Substitutions in a nanobody against Cerasicoccus acyl carrier protein

The target was acyl carrier protein from Cerasicoccus, one of a family of small proteins that carry growing acyl chains during fatty acid synthesis. Its site combined a largely nonpolar helical surface with neighbouring loops and several acidic side chains.

Target sequence: MQDKLRDLVIAQLKIDPSQYSDDLGAGDIPEWDSLAHMNLIMTIEREFRITFDVADAVDLETVGDFQDALKRYSAR

Starting nanobody, 122 residues: QVQLVESGGGSVQAGGSLRLSCAASGSIFDIFAMGWYRQAPGKQRELVAAILGDIYPLYADFVKGRFTISRDNAKNTVYLQMNSLKPEDTAVYYCKAKIIPPGGGRSLPPYWGQGTQVTVSS

Structure prediction before any mutation:
Amino acid sequence: MQDKLRDLVIAQLKIDPSQYSDDLGAGDIPEWDSLAHMNLIMTIEREFRITFDVADAVDLETVGDFQDALKRYSAR
Amino acid sequence: QVQLVESGGGSVQAGGSLRLSCAASGSIFDIFAMGWYRQAPGKQRELVAAILGDIYPLYADFVKGRFTISRDNAKNTVYLQMNSLKPEDTAVYYCKAKIIPPGGGRSLPPYWGQGTQVTVSS
Repeated sequence: MQDKLRDLVIAQLKIDPSQYSDDLGAGDIPEWDSLAHMNLIMTIEREFRITFDVADAVDLETVGDFQDALKRYSAR
Repeated sequence: QVQLVESGGGSVQAGGSLRLSCAASGSIFDIFAMGWYRQAPGKQRELVAAILGDIYPLYADFVKGRFTISRDNAKNTVYLQMNSLKPEDTAVYYCKAKIIPPGGGRSLPPYWGQGTQVTVSS
């Protein structure tokens, strides 16, 4: 789960693995702009076969937020 | 430094329509998300609709297809078209935006508008 998320984030944003951390979030780097964020959410929904609730989708900002949300949805 | 100004509120009868606008101004590099929340007297503020980036709309379940959110990126403005209004839609509607300032930032604190009153009479 966390390795899959990490690989998706690095590949989708096209960043160096050294830039990846749990604290990395939307707007922290130029690669993670508003368009990239929307595309990342849709990619995660597709690859993990989930649909984020509205409240989660609006509040997801950091890698850590995505990790926590994915734990909740995988327990469903 | 960033201001959100709502407009378009008012009074209508049940079944009527209103269109809310929220314009963001100030030092803006990118708009991560914009959306609408509402708060009725004695209730907590609740999400109505949001748009991620410029094309991905999200709606609360109670909207049930009655409201449409849209965004004009050239004007940094989000709209909420509200149709088939009901008395329970009466509330102050607040615009919220998560905006990236010039030079970037580690966190995206939300910006809130002043609110615009929507009153739906039966």

Residues are numbered sequentially along each chain, without an antibody numbering scheme. All structures and binding changes here were computed, not measured. Each step altered the parent sequence, meaning the best design up to that point, and was compared with it. Substitutions are always in the binder.

1. Asp30→Trp and Lys98→Val were made together. Asp30, in CDR1, had hydrogen-bonded to target Ser34; Lys98, in CDR3, had formed a salt bridge with target Glu61 and a hydrogen bond to the backbone of target Val58. Predicted binding deteriorated, and the parent was kept. No reliable binding arrangement emerged, though removing polar anchors from both loops is a plausible cause.

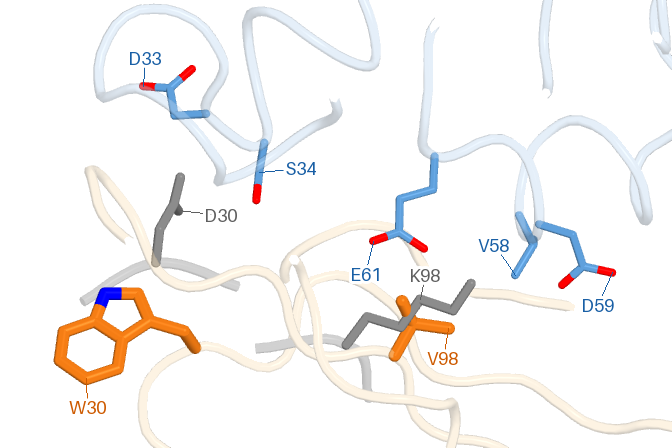
Lys98→Val and Asp30→Trp near target Ser34, Val58 and Glu61, with old side chains gray, new ones orange and target residues blue. In every panel, a dashed line is a polar contact in that particular model; the discussion ignores those that don't recur across predictions.

2. Next came Phe32→Leu in CDR1 and Ile55→Thr in CDR2. Phe32 had rested against target Ala26 and His37, and Ile55 against target Met38. The pair likely made a much tighter binder, by prediction, and both were carried forward. Leu32 kept the ring's partners and added target Ser34, while Thr55 only grazed Met38. Binder Lys98 gained a salt bridge to target Asp59, and binder Arg106 reached target Gly25 and Ala26. The smaller side chains may have let the loops seat better, but their contributions were not separated.

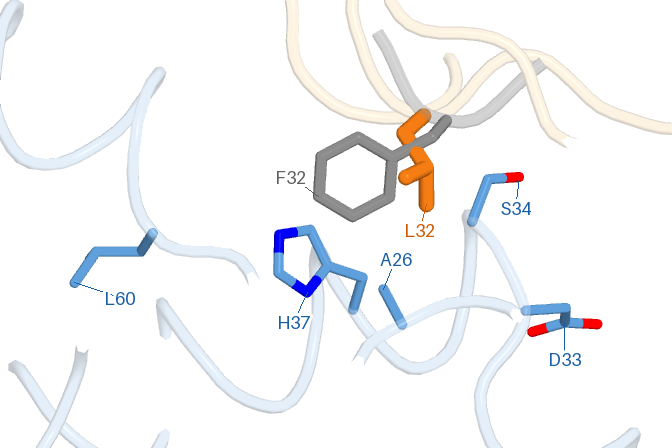
Phe32→Leu beside target Ala26, Ser34 and His37.

3. Leu32→Phe was combined with Leu52→Met in CDR2. Leu32 had contacted target Ala26, Ser34 and His37, and Leu52 target Val58. These substitutions were expected to weaken the complex and were dropped. Phe32 spread onto target Gly27 and Asp33, and Met52 added target Met38, but binder Asp30 lost its packing on target Ser34 and binder Tyr56 left target Met42. The new contacts may have come at their neighbours' expense.

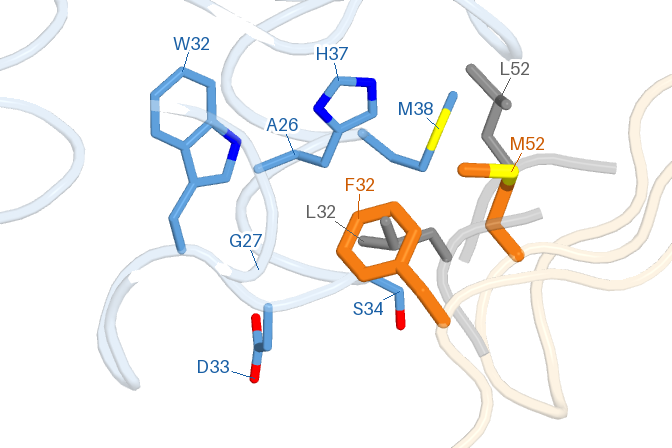
Leu32→Phe and Leu52→Met with target Ala26, Ser34, His37 and Met38.

4. Leu58→Val in CDR2 accompanied Gly104→Phe in CDR3. Leu58 had lain against target Val54, while Gly104 had brushed target Gly27. The model suggested a less potent binder, so the parent stayed. Binder Val58 still touched Val54, and Phe104 found target Ile29 and Pro30. However, the hydrogen bonds from binder Tyr56 to target Glu45 and binder Gly105 to target Gly27 disappeared, as did Lys98's salt bridge to target Asp59. Those losses perhaps outweighed the new packing.

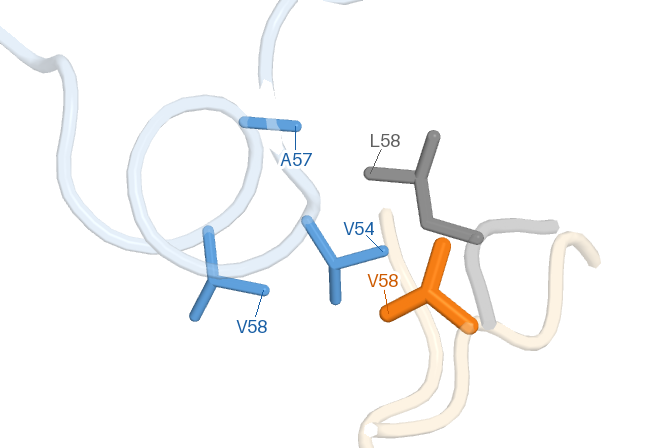
Leu58→Val near target Val54, Ala57 and Val58.

5. Leu32→Trp and Leu52→Tyr replaced the leucine against target Ala26, Ser34 and His37 and the one against target Val58. Predicted binding deteriorated sharply, and neither was kept. The model could not place the binder with confidence; possibly one or both rings were too bulky for the space.

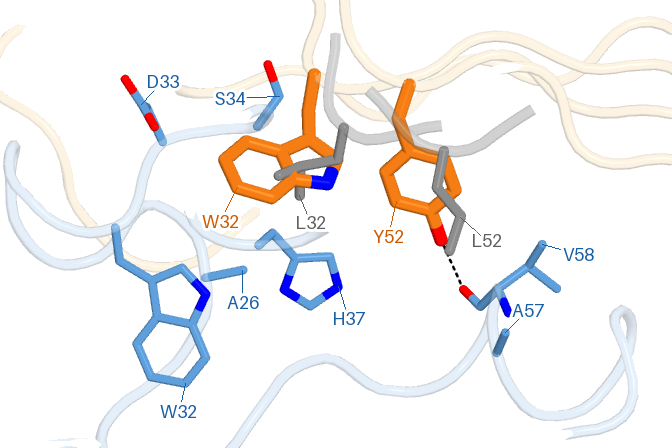
Leu32→Trp and Leu52→Tyr near target Ala26, His37, Ala57 and Val58.

6. Ala33→Ile in CDR1 was paired with Leu52→Ile. Ala33 had made no consistent contact, and Leu52 had touched target Val58. The modelled result was a tighter binder, which became the parent sequence. Ile33 now covered Val58, joined by binder framework residue Leu47, while Ile52 lay against target Met38, Ile41 and Ala57. Together, the isoleucines seemed to bury the nonpolar helical surface more completely.

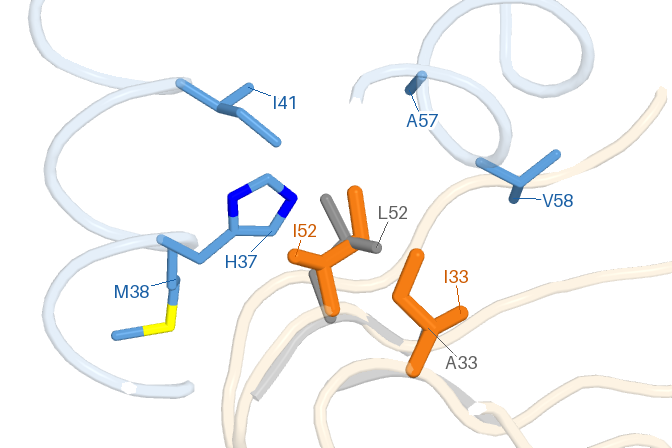
Leu52→Ile and Ala33→Ile against target Met38, Ile41, Ala57 and Val58.

7. Pro109→Gln changed a CDR3 residue with no lasting target contact. It was expected to strengthen the complex and was adopted. Gln109 made no steady contact either, and some packing elsewhere lapsed, including that of binder Ile52 on target Ala57. The contacts did not explain the gain, though removing proline may have relaxed the loop.

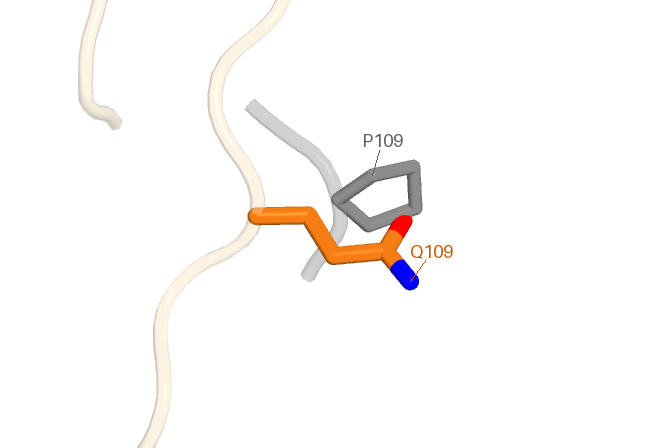
Pro109→Gln, with no target residue near enough to be drawn.

8. Leu32→Phe returned, now with Tyr56→Asp in CDR2. Leu32 had touched target Ala26, Ser34 and His37; Tyr56 had spanned target Met38, Ile41, Met42 and Glu45, hydrogen-bonding to the last. The prediction was for a far less potent binder, and the parent stood. Phe32 again added target Gly27 and Asp33, but Asp56 lost steady contact, the binder shifted, and its Asp30 lost the hydrogen bonds to target Ser34. Aspartate probably suited neither the nonpolar patch nor Glu45's charge, although Phe32 may have contributed.

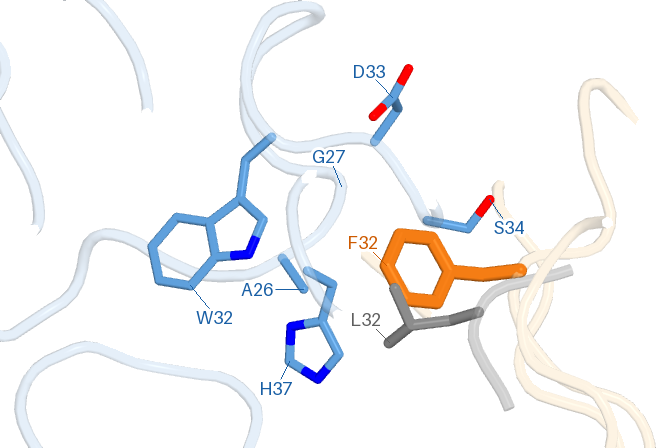
Leu32→Phe among target Ala26, Gly27, Asp33, Ser34 and His37.

9. Leu32→Gln alone changed the side chain lying against target Ala26, Ser34 and His37. Predicted binding fell steeply, so leucine remained. Gln32 kept Ala26 and His37 but not Ser34, and binder Lys98 lost its salt bridge to target Asp59. Since the two side chains are similar in size, the cost of burying a polar amide was a likely explanation.

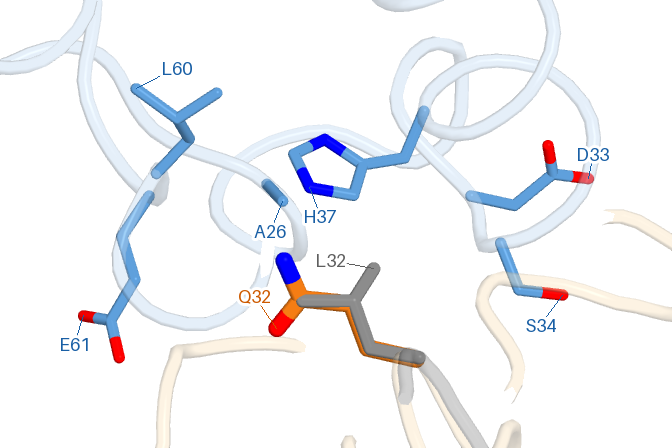
Leu32→Gln near target Ala26, Ser34 and His37.

10. Asp30→Phe went in with Leu108→Glu in CDR3. Asp30 had hydrogen-bonded to target Ser34 while sitting near the like charge of target Asp33; Leu108 had skimmed target Ala26 and Glu61. The model gave a much looser binder, which was discarded. Phe30 packed against Asp33 and Ser34 without hydrogen bonds, and Glu108 made no stable contact. Both the missing bonds and an added acid near Glu61 could have hurt.

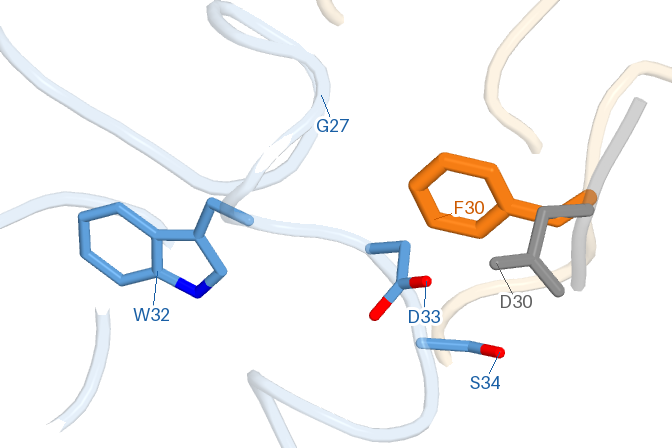
Asp30→Phe beside target Asp33 and Ser34.

11. Leu32→His was another lone change at the contact with target Ala26, Ser34 and His37. It was expected to weaken the complex greatly and was not retained. Like glutamine, histidine held Ala26 and His37 but lost Ser34, again suggesting that this spot preferred a nonpolar aliphatic side chain.

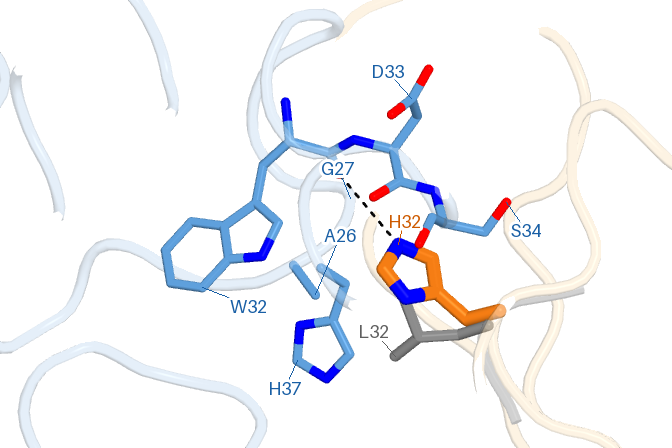
Leu32→His near target Ala26, Ser34 and His37.

12. Asp30→Ile and Ile31→Thr altered adjacent CDR1 residues. Asp30 had hydrogen-bonded to target Ser34, which Ile31 had only brushed. Computed potency was far lower, leaving the parent in place. Both new residues made just glancing contact with Ser34. Escaping target Asp33's charge apparently did not repay the lost hydrogen bonds, though Thr31's effect was not isolated.

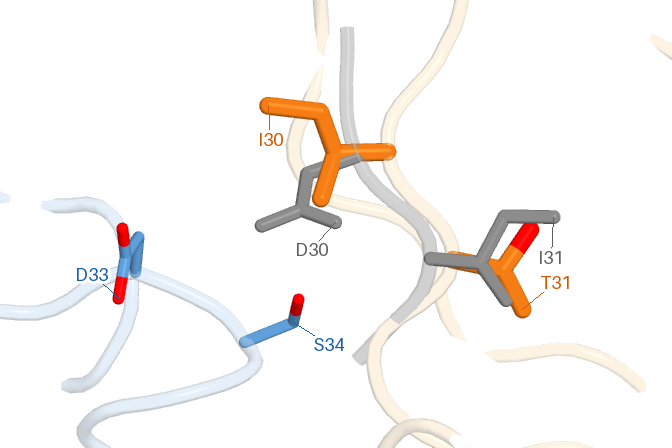
Asp30→Ile and Ile31→Thr near target Asp33 and Ser34.

13. Asp54→Gly removed a CDR2 side chain that had lightly touched target Met38. Predicted binding persisted essentially unchanged, and the parent was retained. Gly54 had no regular contact, so the original touch probably contributed little.

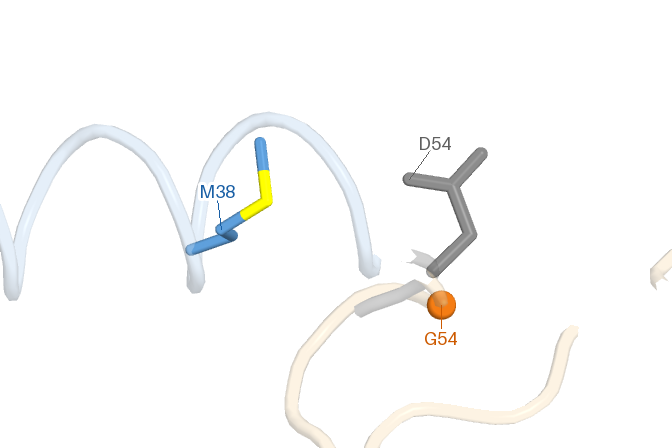
Asp54→Gly near target Met38.

14. Gly104→Asp and Gly105→Pro were made in CDR3. Gly104 had grazed target Gly27, and Gly105 had formed a backbone hydrogen bond with it. The modelled binder was neither appreciably tighter nor looser and was not taken forward. Asp104 lost contact, while Pro105, which has no backbone NH, merely skimmed target Gly27 and Asp28. That hydrogen bond therefore seemed dispensable.

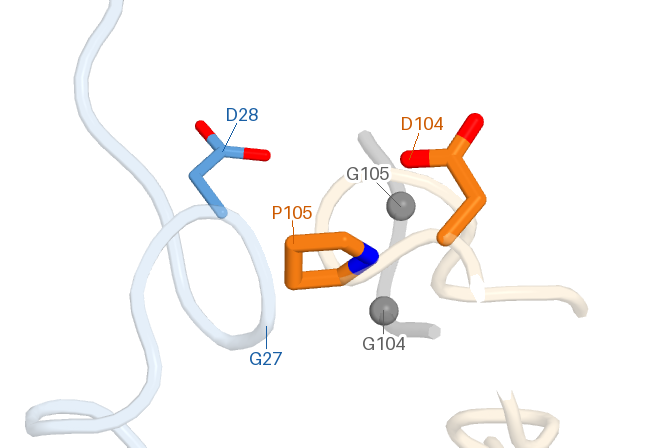
Gly105→Pro and Gly104→Asp beside target Gly27 and Asp28.

15. Phe29→Tyr in CDR1 and Pro57→Ala in CDR2 changed residues that had not steadily touched the target. The pair was expected to strengthen the complex and entered the parent sequence. Neither new residue made a lasting contact, but binder Ile52 regained target Ala57. An indirect effect on loop shape was possible, from either substitution or both.

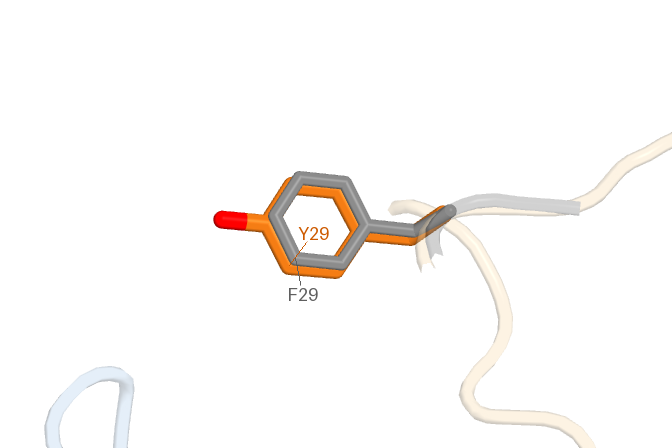
Phe29→Tyr, with no target residue within drawing range.

16. Arg106→Leu replaced a CDR3 residue that by then only brushed target Gly27 and Asp28. Predicted potency was about equal, and arginine stayed. Leu106 still grazed Gly27, suggesting that the positive charge had added little at this edge.

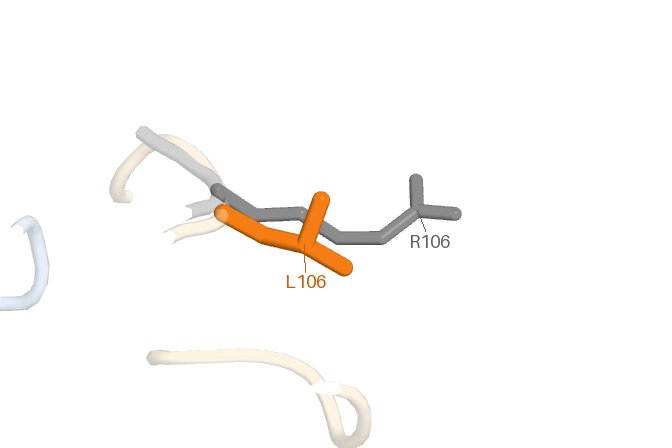
Arg106→Leu, with no target residue close enough to appear.

17. Leu58→His and Tyr59→Leu changed neighbours in CDR2. Leu58 had packed against target Val54, and Tyr59 had touched it lightly. Predicted binding deteriorated markedly, and both were rejected. His58 still met Val54, but Leu59 lost contact and binder Leu47 came off target Val58. A polar ring may have suited this nonpolar patch poorly, or Tyr59 may have supported the local structure.

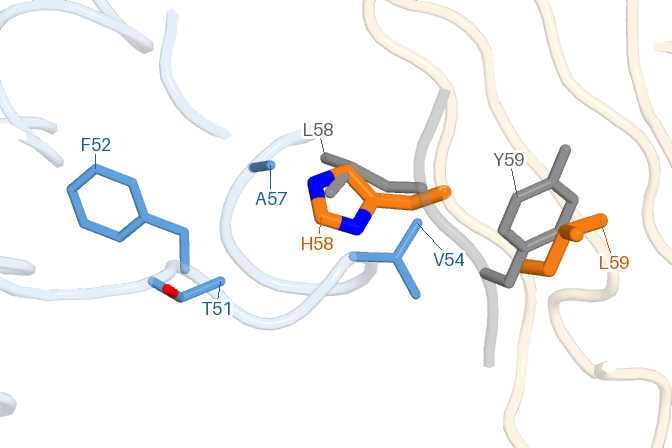
Leu58→His and Tyr59→Leu near target Phe52, Val54 and Ala57.

18. Asp30→His was combined with Gly105→Tyr. Asp30 had hydrogen-bonded to target Ser34, including its backbone, while Gly105 now only skimmed target Gly27. The model indicated a looser binder, so the parent held. His30 packed on target Asp33 and Ser34 and kept a hydrogen bond to the serine, but not to its backbone; Tyr105 gained no real contact. The missing backbone bond may have accounted for part of the decline.

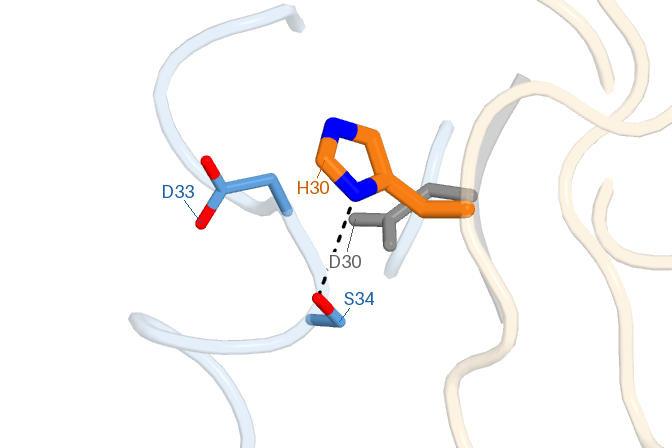
Asp30→His beside target Asp33 and Ser34.

19. Asp30→Glu accompanied Gly53→Tyr in CDR2. Asp30 had been hydrogen-bonded to target Ser34, and Gly53 had grazed target Ser34 and Met38. The pair was expected to weaken the complex and was set aside. Glu30 preserved the aspartate's interactions, and Tyr53 packed against target Ser34, Leu35 and Met38, but binder Ile52 lost target Ile41 and Ala57. The tyrosine may have displaced its neighbour, although a cost from the longer glutamate could not be excluded.

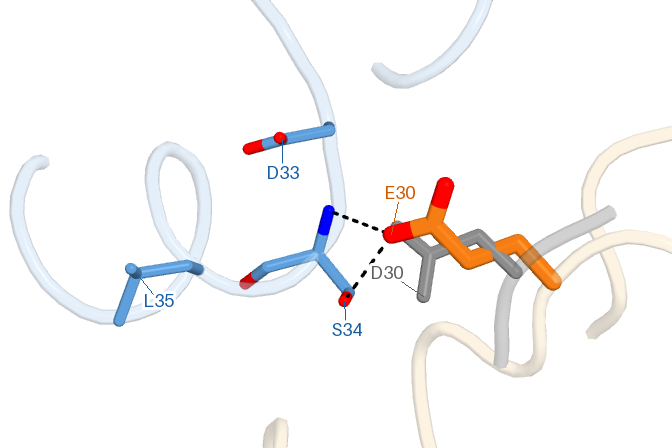
Asp30→Glu near target Asp33, Ser34 and Leu35.

The best design overall came from step 15 and carried Phe29→Tyr, Phe32→Leu, Ala33→Ile, Leu52→Ile, Ile55→Thr, Pro57→Ala and Pro109→Gln. It was predicted to bind far better than the starting nanobody, with a confidently modelled interface.

Final sequence: QVQLVESGGGSVQAGGSLRLSCAASGSIYDILIMGWYRQAPGKQRELVAAIIGDTYALYADFVKGRFTISRDNAKNTVYLQMNSLKPEDTAVYYCKAKIIPPGGGRSLQPYWGQGTQVTVSS

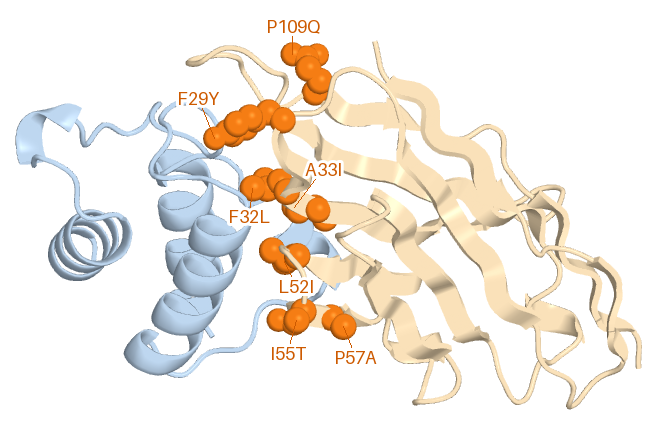
The whole final complex, with the target pale blue, the binder pale orange and side chains that differ from the start as orange spheres.

The predictions favored aliphatic packing supported by well-placed polar contacts. The clearest preference was for binder Leu32 against target Ala26, Ser34 and His37: polar replacements alone were costly, and every variant placing an aromatic ring there fared worse. Binder Ile33, Leu47, Ile52 and Leu58 covered the helical surface formed by target Met38, Ile41, Val54, Ala55, Ala57 and Val58. Binder Tyr56 suited the boundary, laying its ring on target Met38, Ile41 and Met42 and hydrogen-bonding to Glu45.

The favored polar anchors were binder Asp30, hydrogen-bonded to target Ser34 despite nearby Asp33, and binder Lys98, paired with target Asp59 and Glu61, although neither was changed in isolation. Binder positions 54 and 104 to 106 tolerated some changes, and gains also came from residues without steady target contact, including both proline replacements. The predictions argued against polar groups on the nonpolar patches, new acids facing target Glu45 or Glu61, and bulky side chains that gain contacts while dislodging their neighbours.